Engineer: The surface this nanobody covers on AP complex subunit sigma, from Euteleostomi, spans a helix face, nearby strands and several loops, mixing acidic side chains with hydrophobic patches.

The target sequence is: MQFMLLFSRQGKLRLQKWYVPLSDKEKKKITRELVQTMLAQKPKMCSFLEWCDLKIVYKRYASLYFCCAIEDQDNELITLEIIHRYVELLDKYFGSVSNSSIVF

The starting nanobody is: QVQLVESGGGLVQAGGSLRLSCAASGSVSRIPRMGWYRQAPGKQREVVATSLSDGGINYADSVKGRFTISRDNDKNTVDLQMNNLKPEDTADYYCRALALLKSSRLRLYWGQGTQVTVSS

Predicted complex (target, then binder):
Amino acid sequence: MQFMLLFSRQGKLRLQKWYVPLSDKEKKKITRELVQTMLAQKPKMCSFLEWCDLKIVYKRYASLYFCCAIEDQDNELITLEIIHRYVELLDKYFGSVSNSSIVF
Amino acid sequence: QVQLVESGGGLVQAGGSLRLSCAASGSVSRIPRMGWYRQAPGKQREVVATSLSDGGINYADSVKGRFTISRDNDKNTVDLQMNNLKPEDTADYYCRALALLKSSRLRLYWGQGTQVTVSS
């Protein structure tokens, strides 16, 4: 896993976790380009996207997108399970991340 | 464009040592992650060792204590010192990098590979 992003449907970044050492400027540029790419595509509840030789595994929630960047050899289904567990934890501690309208 | 070139493979007797080297060249700003993978005949490619540009290092359990990864961020090189080699270490060894290009894009690269053969 290279990074995880949580952002609003309007493109506002809510959370980020990076597993590669990048500068803040580099992270901002990558985040902006990826978020713009994801918001420009047709709405899906979850999918896989090839972006800059990475696989982007994501789930769409009513107010938010949660995505992970992984390598082509990594397991997409395990990554979706990680996203689901992370959102459950966020919902417990911060409320409303996983509202009732978020469905596959 | 970024190119990864491996060197240092060859034939060695069990218990011996080899040092693999990988150099990255081209339009690269820096390389946040470099590492070594291997593929034995009839097996899937597996991670051997990974080096982050901030000093983070990980090893496969099968090579811990025998292999040492090191990198030079200024030269964009990564080396793998392989000690106490076993016949099970026989494989094609591949350099892999997650590079940040001068265009500020992240890209993944493989080297062409270098063959390591460990005779008993």
């Amino acid at each position: 896993m290279q990074f995880m992003l949580l952002f609003s449907r309007q493109g506002k970044l809510r959370l980020q976790k990076w597993y590669v050492p990048l500068s803040d400027k580099e992270k901002k540029k990558i985040t902006r380009e990826l978020v713009q790419t994801m918001l420009a595509q047709k709405p899906k509840m979850c999918s896989f996207l090839e972006w800059c030789d990475l696989k982007i595994v994501y789930k769409r929630y009513a107010s938010l997108y949660f995505c992970c960047a992984i390598e082509d050899q990594d397991n997409e289904l395990i990554t979706l399970e990680i996203i689901h567990r992370y959102v459950e934890l966020l919902d417990k501690y911060f409320g409303s991340v996983s509202n009732s309208s978020i469905v596959f | 464009q970024v190119q990864l070139v491996e060197s240092g493979g060859g034939l060695v007797q069990a218990g011996g040592s080899l040092r693999l080297s990988c150099a990255a060249s081209g339009s690269v700003s820096r390389i946040p992650r470099m590492g070594w993978y291997r593929q034995a005949p009839g097996k899937q490619r597996e991670v051997v060792a990974t080096s982050l540009s901030d000093g983070g290092i990980n090893y496969a359990d099968s090579v811990k204590g025998r292999f040492t990864i090191s990198r030079d961020n200024d030269k964009n090189t990564v080396d793998l010192q392989m000690n106490n080699l076993k016949p099970e270490d026989t494989a094609d060894y591949y350099c892999r990098a997650l590079a940040l290009l001068k265009s500020s894009r992240l890209r993944l690269y493989w080297g062409q590979g270098t063959q390591v053969t460990v005779s008993s």

Numbering is sequential along each chain. How do the two meet?

Analyst: All structures and binding effects here are computed predictions, not laboratory measurements. Binder arginines form salt bridges with the target's acids: R30 with E26, R33 with E71, R96 with E71 and D72, and R107 with D53. CDR1 and CDR2 gather around target P21, while CDR3 leucines lie against the helix and neighboring loops.

Engineer: What happens with L52R/R96T/S104F?

Analyst: This mutant is predicted to bind far worse than the start. Originally, binder L52 rests against target P21, binder S104 meets target K29, and binder R96 supplies salt bridges that threonine cannot. The mutant has no reliable placement, so its contacts are unknown, and no single substitution can be blamed.

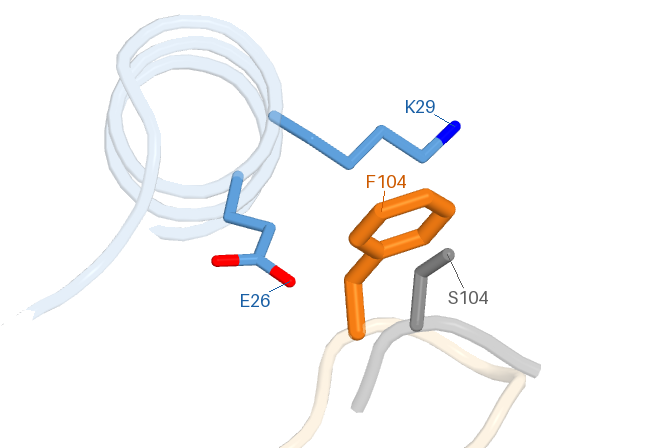
Binder S104F, with the old side chain gray, the new one orange, and target E26 and K29 blue. These views use one predicted model apiece and draw its polar contacts as dashes; the text follows the consensus of the predictions, so the two can differ.

Engineer: And R30W/R33L?

Analyst: Predicted binding is far worse. Both substitutions remove positive charges, which had paired with target E26 and E71. Losing those pairings is a plausible cause, though where the new side chains sit is uncertain.

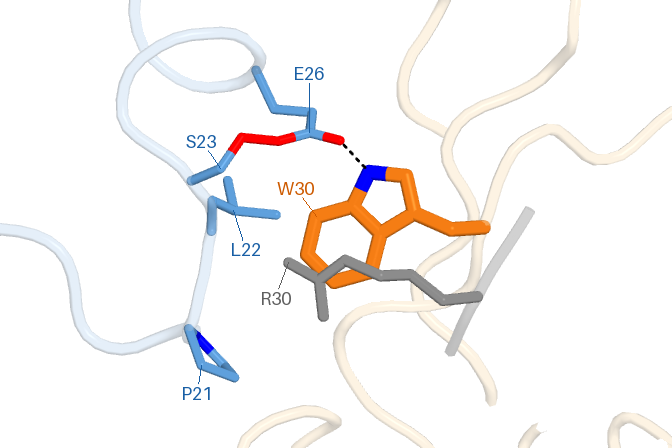
Binder R30W with target P21, L22, S23 and E26.

Engineer: How does R96E/S104R fare?

Analyst: It is predicted to bind much worse. No dependable complex emerges, but repulsion is a reasonable inference: glutamate replaces the partner of target E71 and D72, and arginine arrives at a position facing target K29.

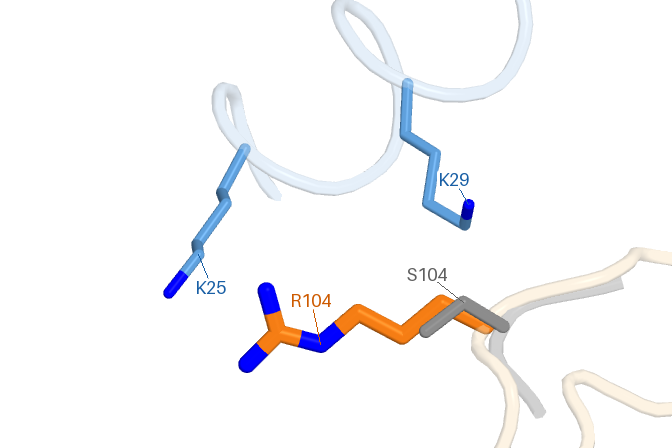
Binder S104R with target K25 and K29.

Engineer: What about R33E/L52T/R107M?

Analyst: Binding is expected to be far worse. The arginines that paired with target E71 and D53 become acidic and neutral, respectively, and the leucine against target P21 becomes smaller and more polar. Any of these could matter, and the new arrangement is unresolved.

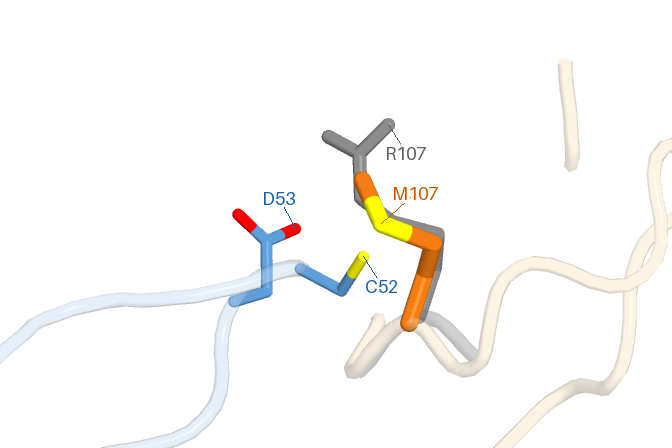
Binder R107M with target C52 and D53.

Engineer: What does L98N do?

Analyst: It is predicted to bind worse. In CDR3, binder L98 makes a hydrophobic contact with target V20. A polar amide probably suits that environment less well, although the asparagine cannot be placed with confidence.

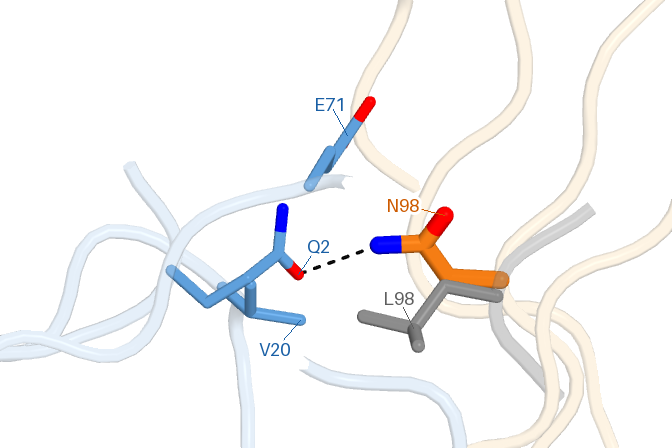
Binder L98N with target Q2, V20 and E71.

Engineer: And D54N?

Analyst: Predicted binding is about the same, so the start remains the current lead. Aspartate and asparagine both lie against target P21, suggesting that this CDR2 contact does not need a negative charge.

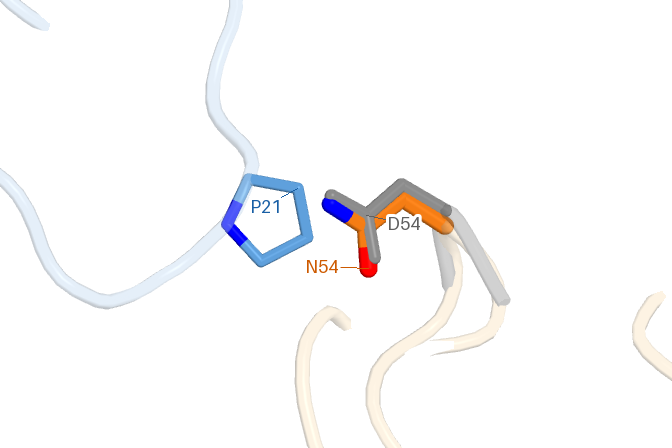
Binder D54N with target P21.

Engineer: What comes of S53L/R96Q/R107E?

Analyst: The mutant is predicted to bind far worse. Binder S53 only grazes target P21, but the replaced arginines paired with target E71, D72 and D53. Removing them and introducing an acid plausibly spoils the charge match, though there is no trustworthy geometry to confirm it.

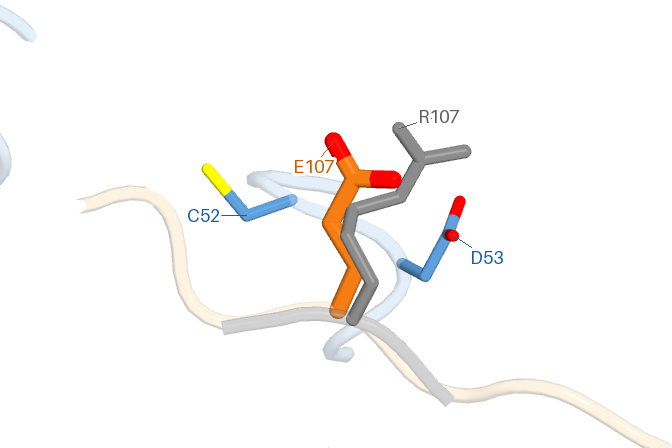
Binder R107E with target C52 and D53.

Engineer: How about R30H/S53W/L100Q?

Analyst: Much worse binding is predicted. Binder R30 hydrogen-bonds to the backbone of target P21 and pairs with target E26, which binder L100 also touches. Histidine may lack the reach and charge for that role, but the accompanying substitutions and an uncertain placement leave the cause open.

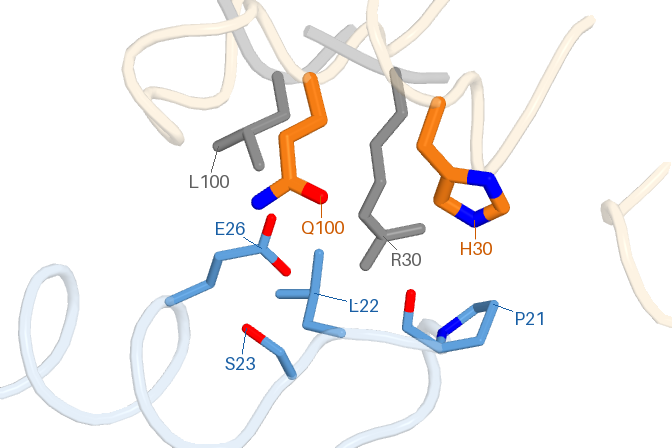
Binder R30H/L100Q with target P21, L22, S23 and E26.

Engineer: And R30Y/L98V/L106P?

Analyst: It is expected to bind far worse. Besides losing binder R30, it replaces the leucines against target V20 and I30. Proline could also distort the CDR3 backbone, but without a credible bound structure that is conjecture.

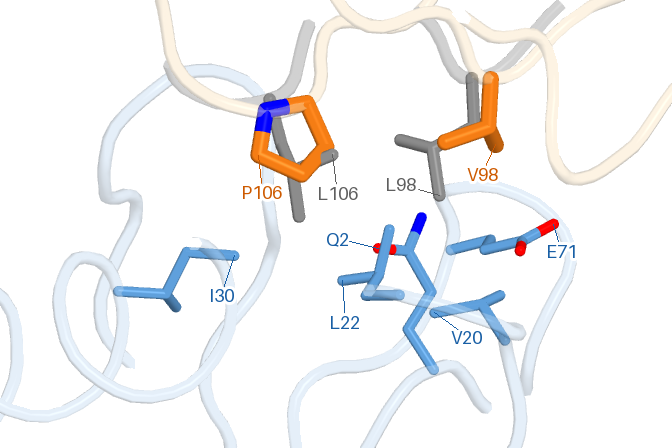
Binder L98V/L106P with target Q2, V20, L22, I30 and E71.

Engineer: What does R33K do?

Analyst: This mutant is predicted to bind better and becomes the current lead. Lysine keeps the CDR1 salt bridge to target E71. Elsewhere, binder L108 gains a backbone hydrogen bond to target D53, while binder L98 loses contact with target V20. The smaller charged group may let CDR3 settle differently.

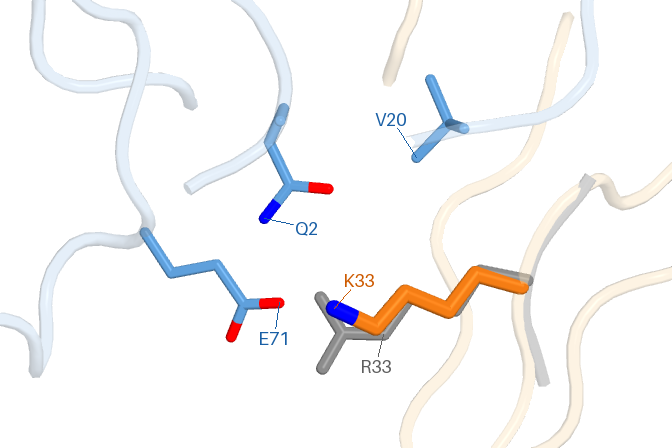
Binder R33K with target Q2, V20 and E71.

Engineer: With R33K carried forward, what about L52I/R107Y?

Analyst: It is predicted to bind worse than the current lead. Isoleucine still meets target P21, and tyrosine still lies against target C52 and D53, but the salt bridge to that aspartate disappears. The lost charge seems the likelier cause.

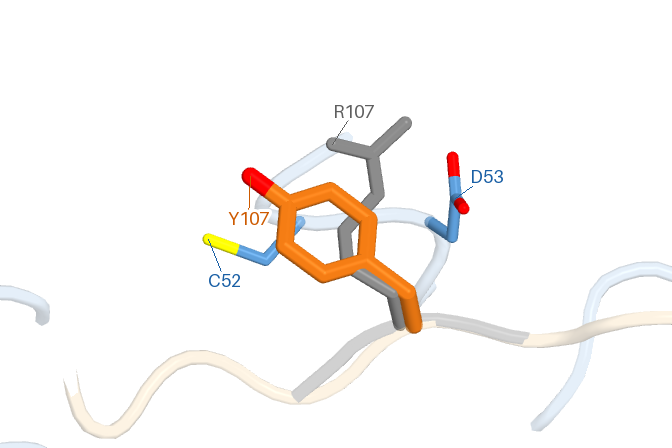
Binder R107Y with target C52 and D53.

Engineer: How does P32V/D54V/L108R fare?

Analyst: Predicted binding is far worse. Binder V32 keeps the proline's contact with target P21 but loses target L22, and binder V54 now only brushes target P21. Binder R108 gains salt bridges to target D53 and D72 while giving up the leucine's contacts with target L54 and E71. Binder R107 also leaves target C52. The added charge pairs apparently cannot offset the disturbed fit.

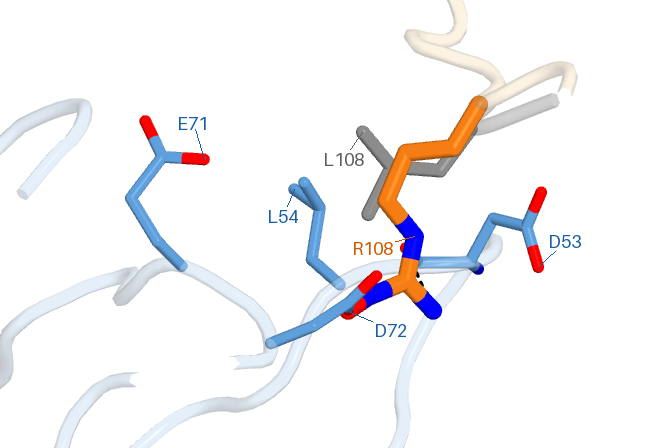
Binder L108R with target D53, L54, E71 and D72.

Engineer: And P32L/S53P?

Analyst: The pair is predicted to bind worse. The new binder P53 sits more firmly against target P21 than serine did, but binder positions 32, 52 and 54 all lose that contact, with binder L32 keeping only target L22. This suggests that the substitutions reshape how both loops enclose the target's proline.

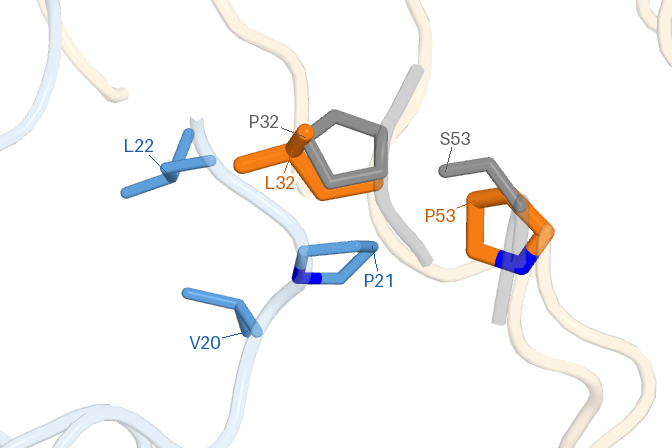
Binder P32L/S53P with target V20, P21 and L22.

Engineer: What happens with G56T/R96H/S104I?

Analyst: Better binding is predicted, and all three join R33K in the current lead. Binder H96 trades the arginine's salt bridges for a hydrogen bond and close contact with target E71. Binder I104 reaches target E26 as well as K29, perhaps covering the nonpolar stems of those helix side chains. Binder position 56 has no consistent contact before or after. No substitution earns sole credit, but arginine at binder position 96 is dispensable in this combination.

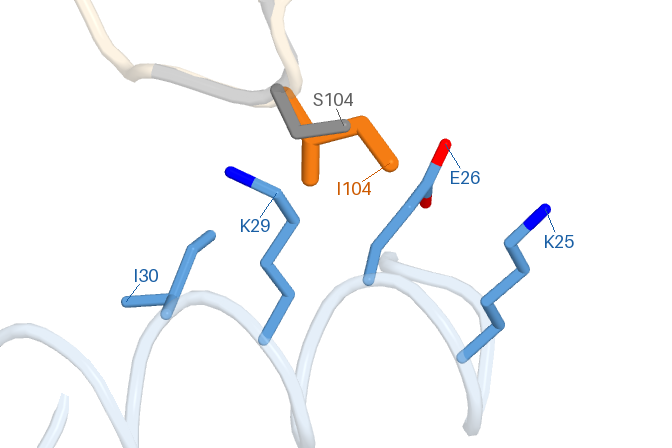
Binder S104I with target K25, E26, K29 and I30.

Engineer: What about P32R/D54K/L108M?

Analyst: It is expected to bind much worse. Long, charged side chains replace compact ones beside target P21, and methionine replaces the leucine against target D53, L54 and E71. Crowding around the target's proline is possible, but the modelled complex is too uncertain to tell.

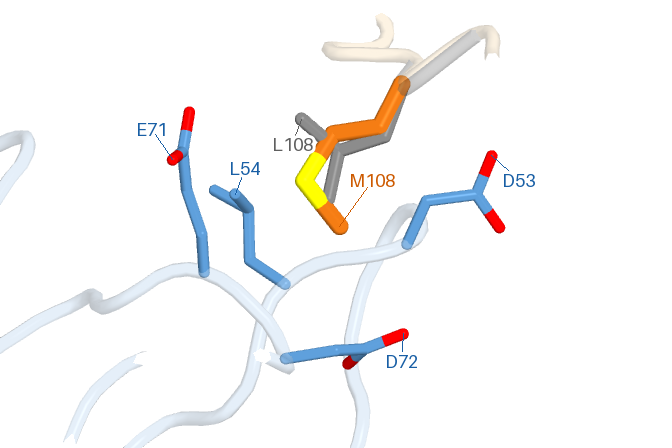
Binder L108M with target D53, L54, E71 and D72.

Engineer: And L52Y/L108V?

Analyst: This mutant is predicted to bind better, so both substitutions enter the current lead. Binder Y52 maintains the contact with target P21. Binder V108 keeps the backbone hydrogen bond to target D53 and stays against target D53 and E71, but no longer reaches target L54. Meanwhile, binder P32 gains target V20. These small shifts do not clearly explain the improvement.

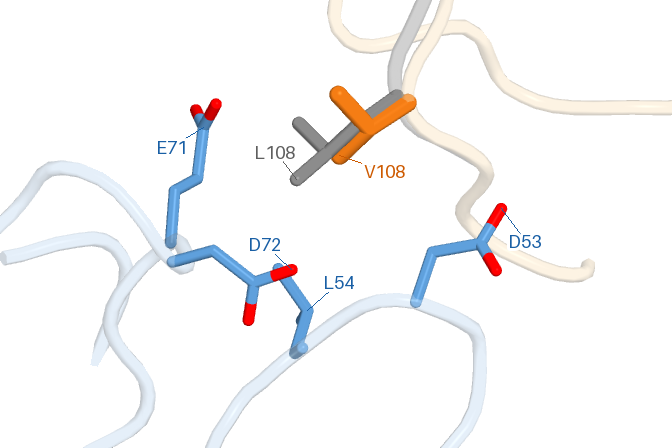
Binder L108V with target D53, L54, E71 and D72.

Engineer: How does S53N/I104E fare?

Analyst: Binding is predicted to be worse. Binder N53, like serine, only skims target P21. Binder E104 adds a salt bridge to target K29 but loses the isoleucine's contact with target E26, whose negative charge may make it a poor neighbor for another acid.

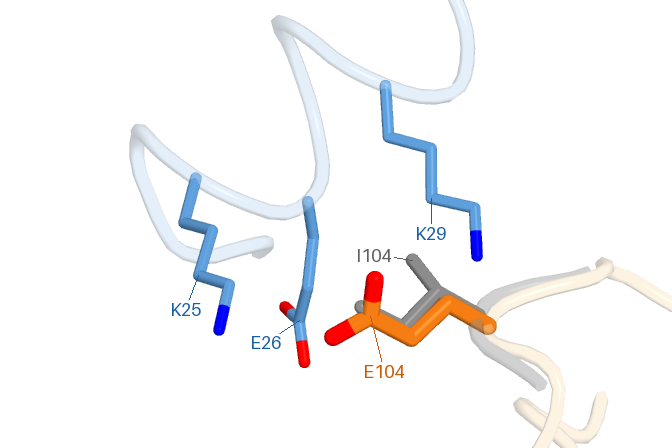
Binder I104E with target K25, E26 and K29.

Engineer: What comes of R30S/V108F?

Analyst: It is predicted to bind far worse. Serine loses the salt bridge to target E26 and the hydrogen bond to the target P21 backbone. Phenylalanine adds contacts with target Q2 and L54, but binder P32, Y37 and L98 lose theirs with target V20, Q73 and Q2, respectively. Either the missing arginine or displacement by the bulky ring could be responsible.

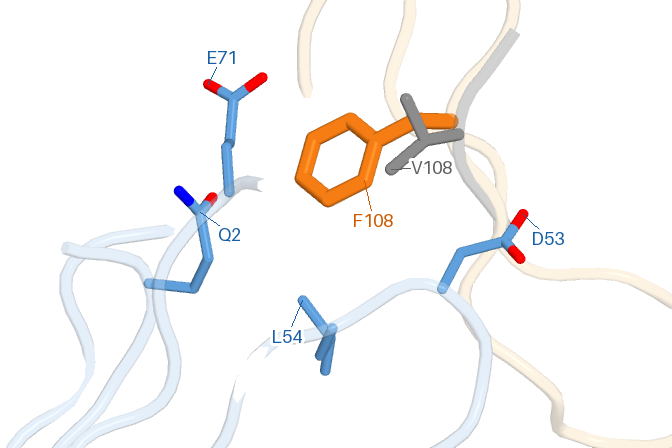
Binder V108F with target Q2, D53, L54 and E71.

Engineer: Which design is best overall?

Analyst: The one carrying R33K/L52Y/G56T/R96H/S104I/L108V. It is predicted to bind far better than the start, with a confidently modelled interface.

Its sequence is: QVQLVESGGGLVQAGGSLRLSCAASGSVSRIPKMGWYRQAPGKQREVVATSYSDGTINYADSVKGRFTISRDNDKNTVDLQMNNLKPEDTADYYCHALALLKSIRLRVYWGQGTQVTVSS

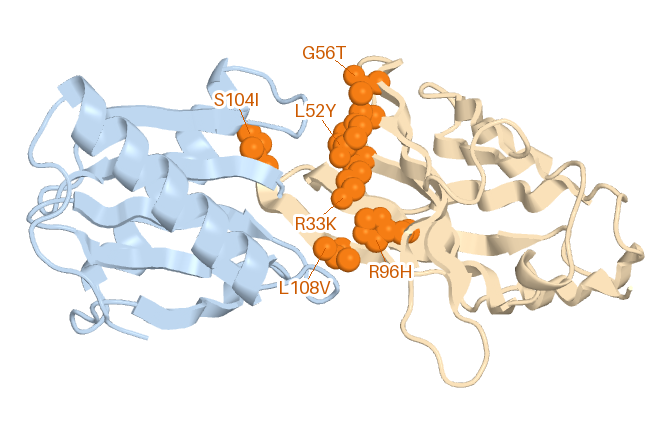
The whole final complex, with the target pale blue, the binder pale orange, and side chains that differ from the start as orange spheres.

Engineer: So what does this target want from a binder?

Analyst: The predictions favor well-placed positive charges: binder R30, K33, R105 and R107 face target E26, E71, E33 and D53, respectively. Of these, only lysine's advantage over arginine at position 33 is isolated by a single substitution. Binder H96 adds a hydrogen bond to target E71, and the binder's framework residues Y37 and W110 meet target Q73.

They also favor close nonpolar contact. Binder P32 and Y52 sit against target P21, alongside aspartate or asparagine at binder position 54. Binder L98 meets target Q2 and V20, binder L100, I104 and L106 cover the helix, and the compact binder V108 holds a backbone hydrogen bond to target D53.

The predictions disfavor asparagine at binder position 98. With less certainty, because the substitutions come in combinations, they also disfavor replacing binder R30, P32 or R107, putting acids at binder positions 33, 96, 104 or 107, and lengthening or enlarging the side chain at 108. A new salt bridge is no assurance of better predicted binding when the surrounding contacts are lost.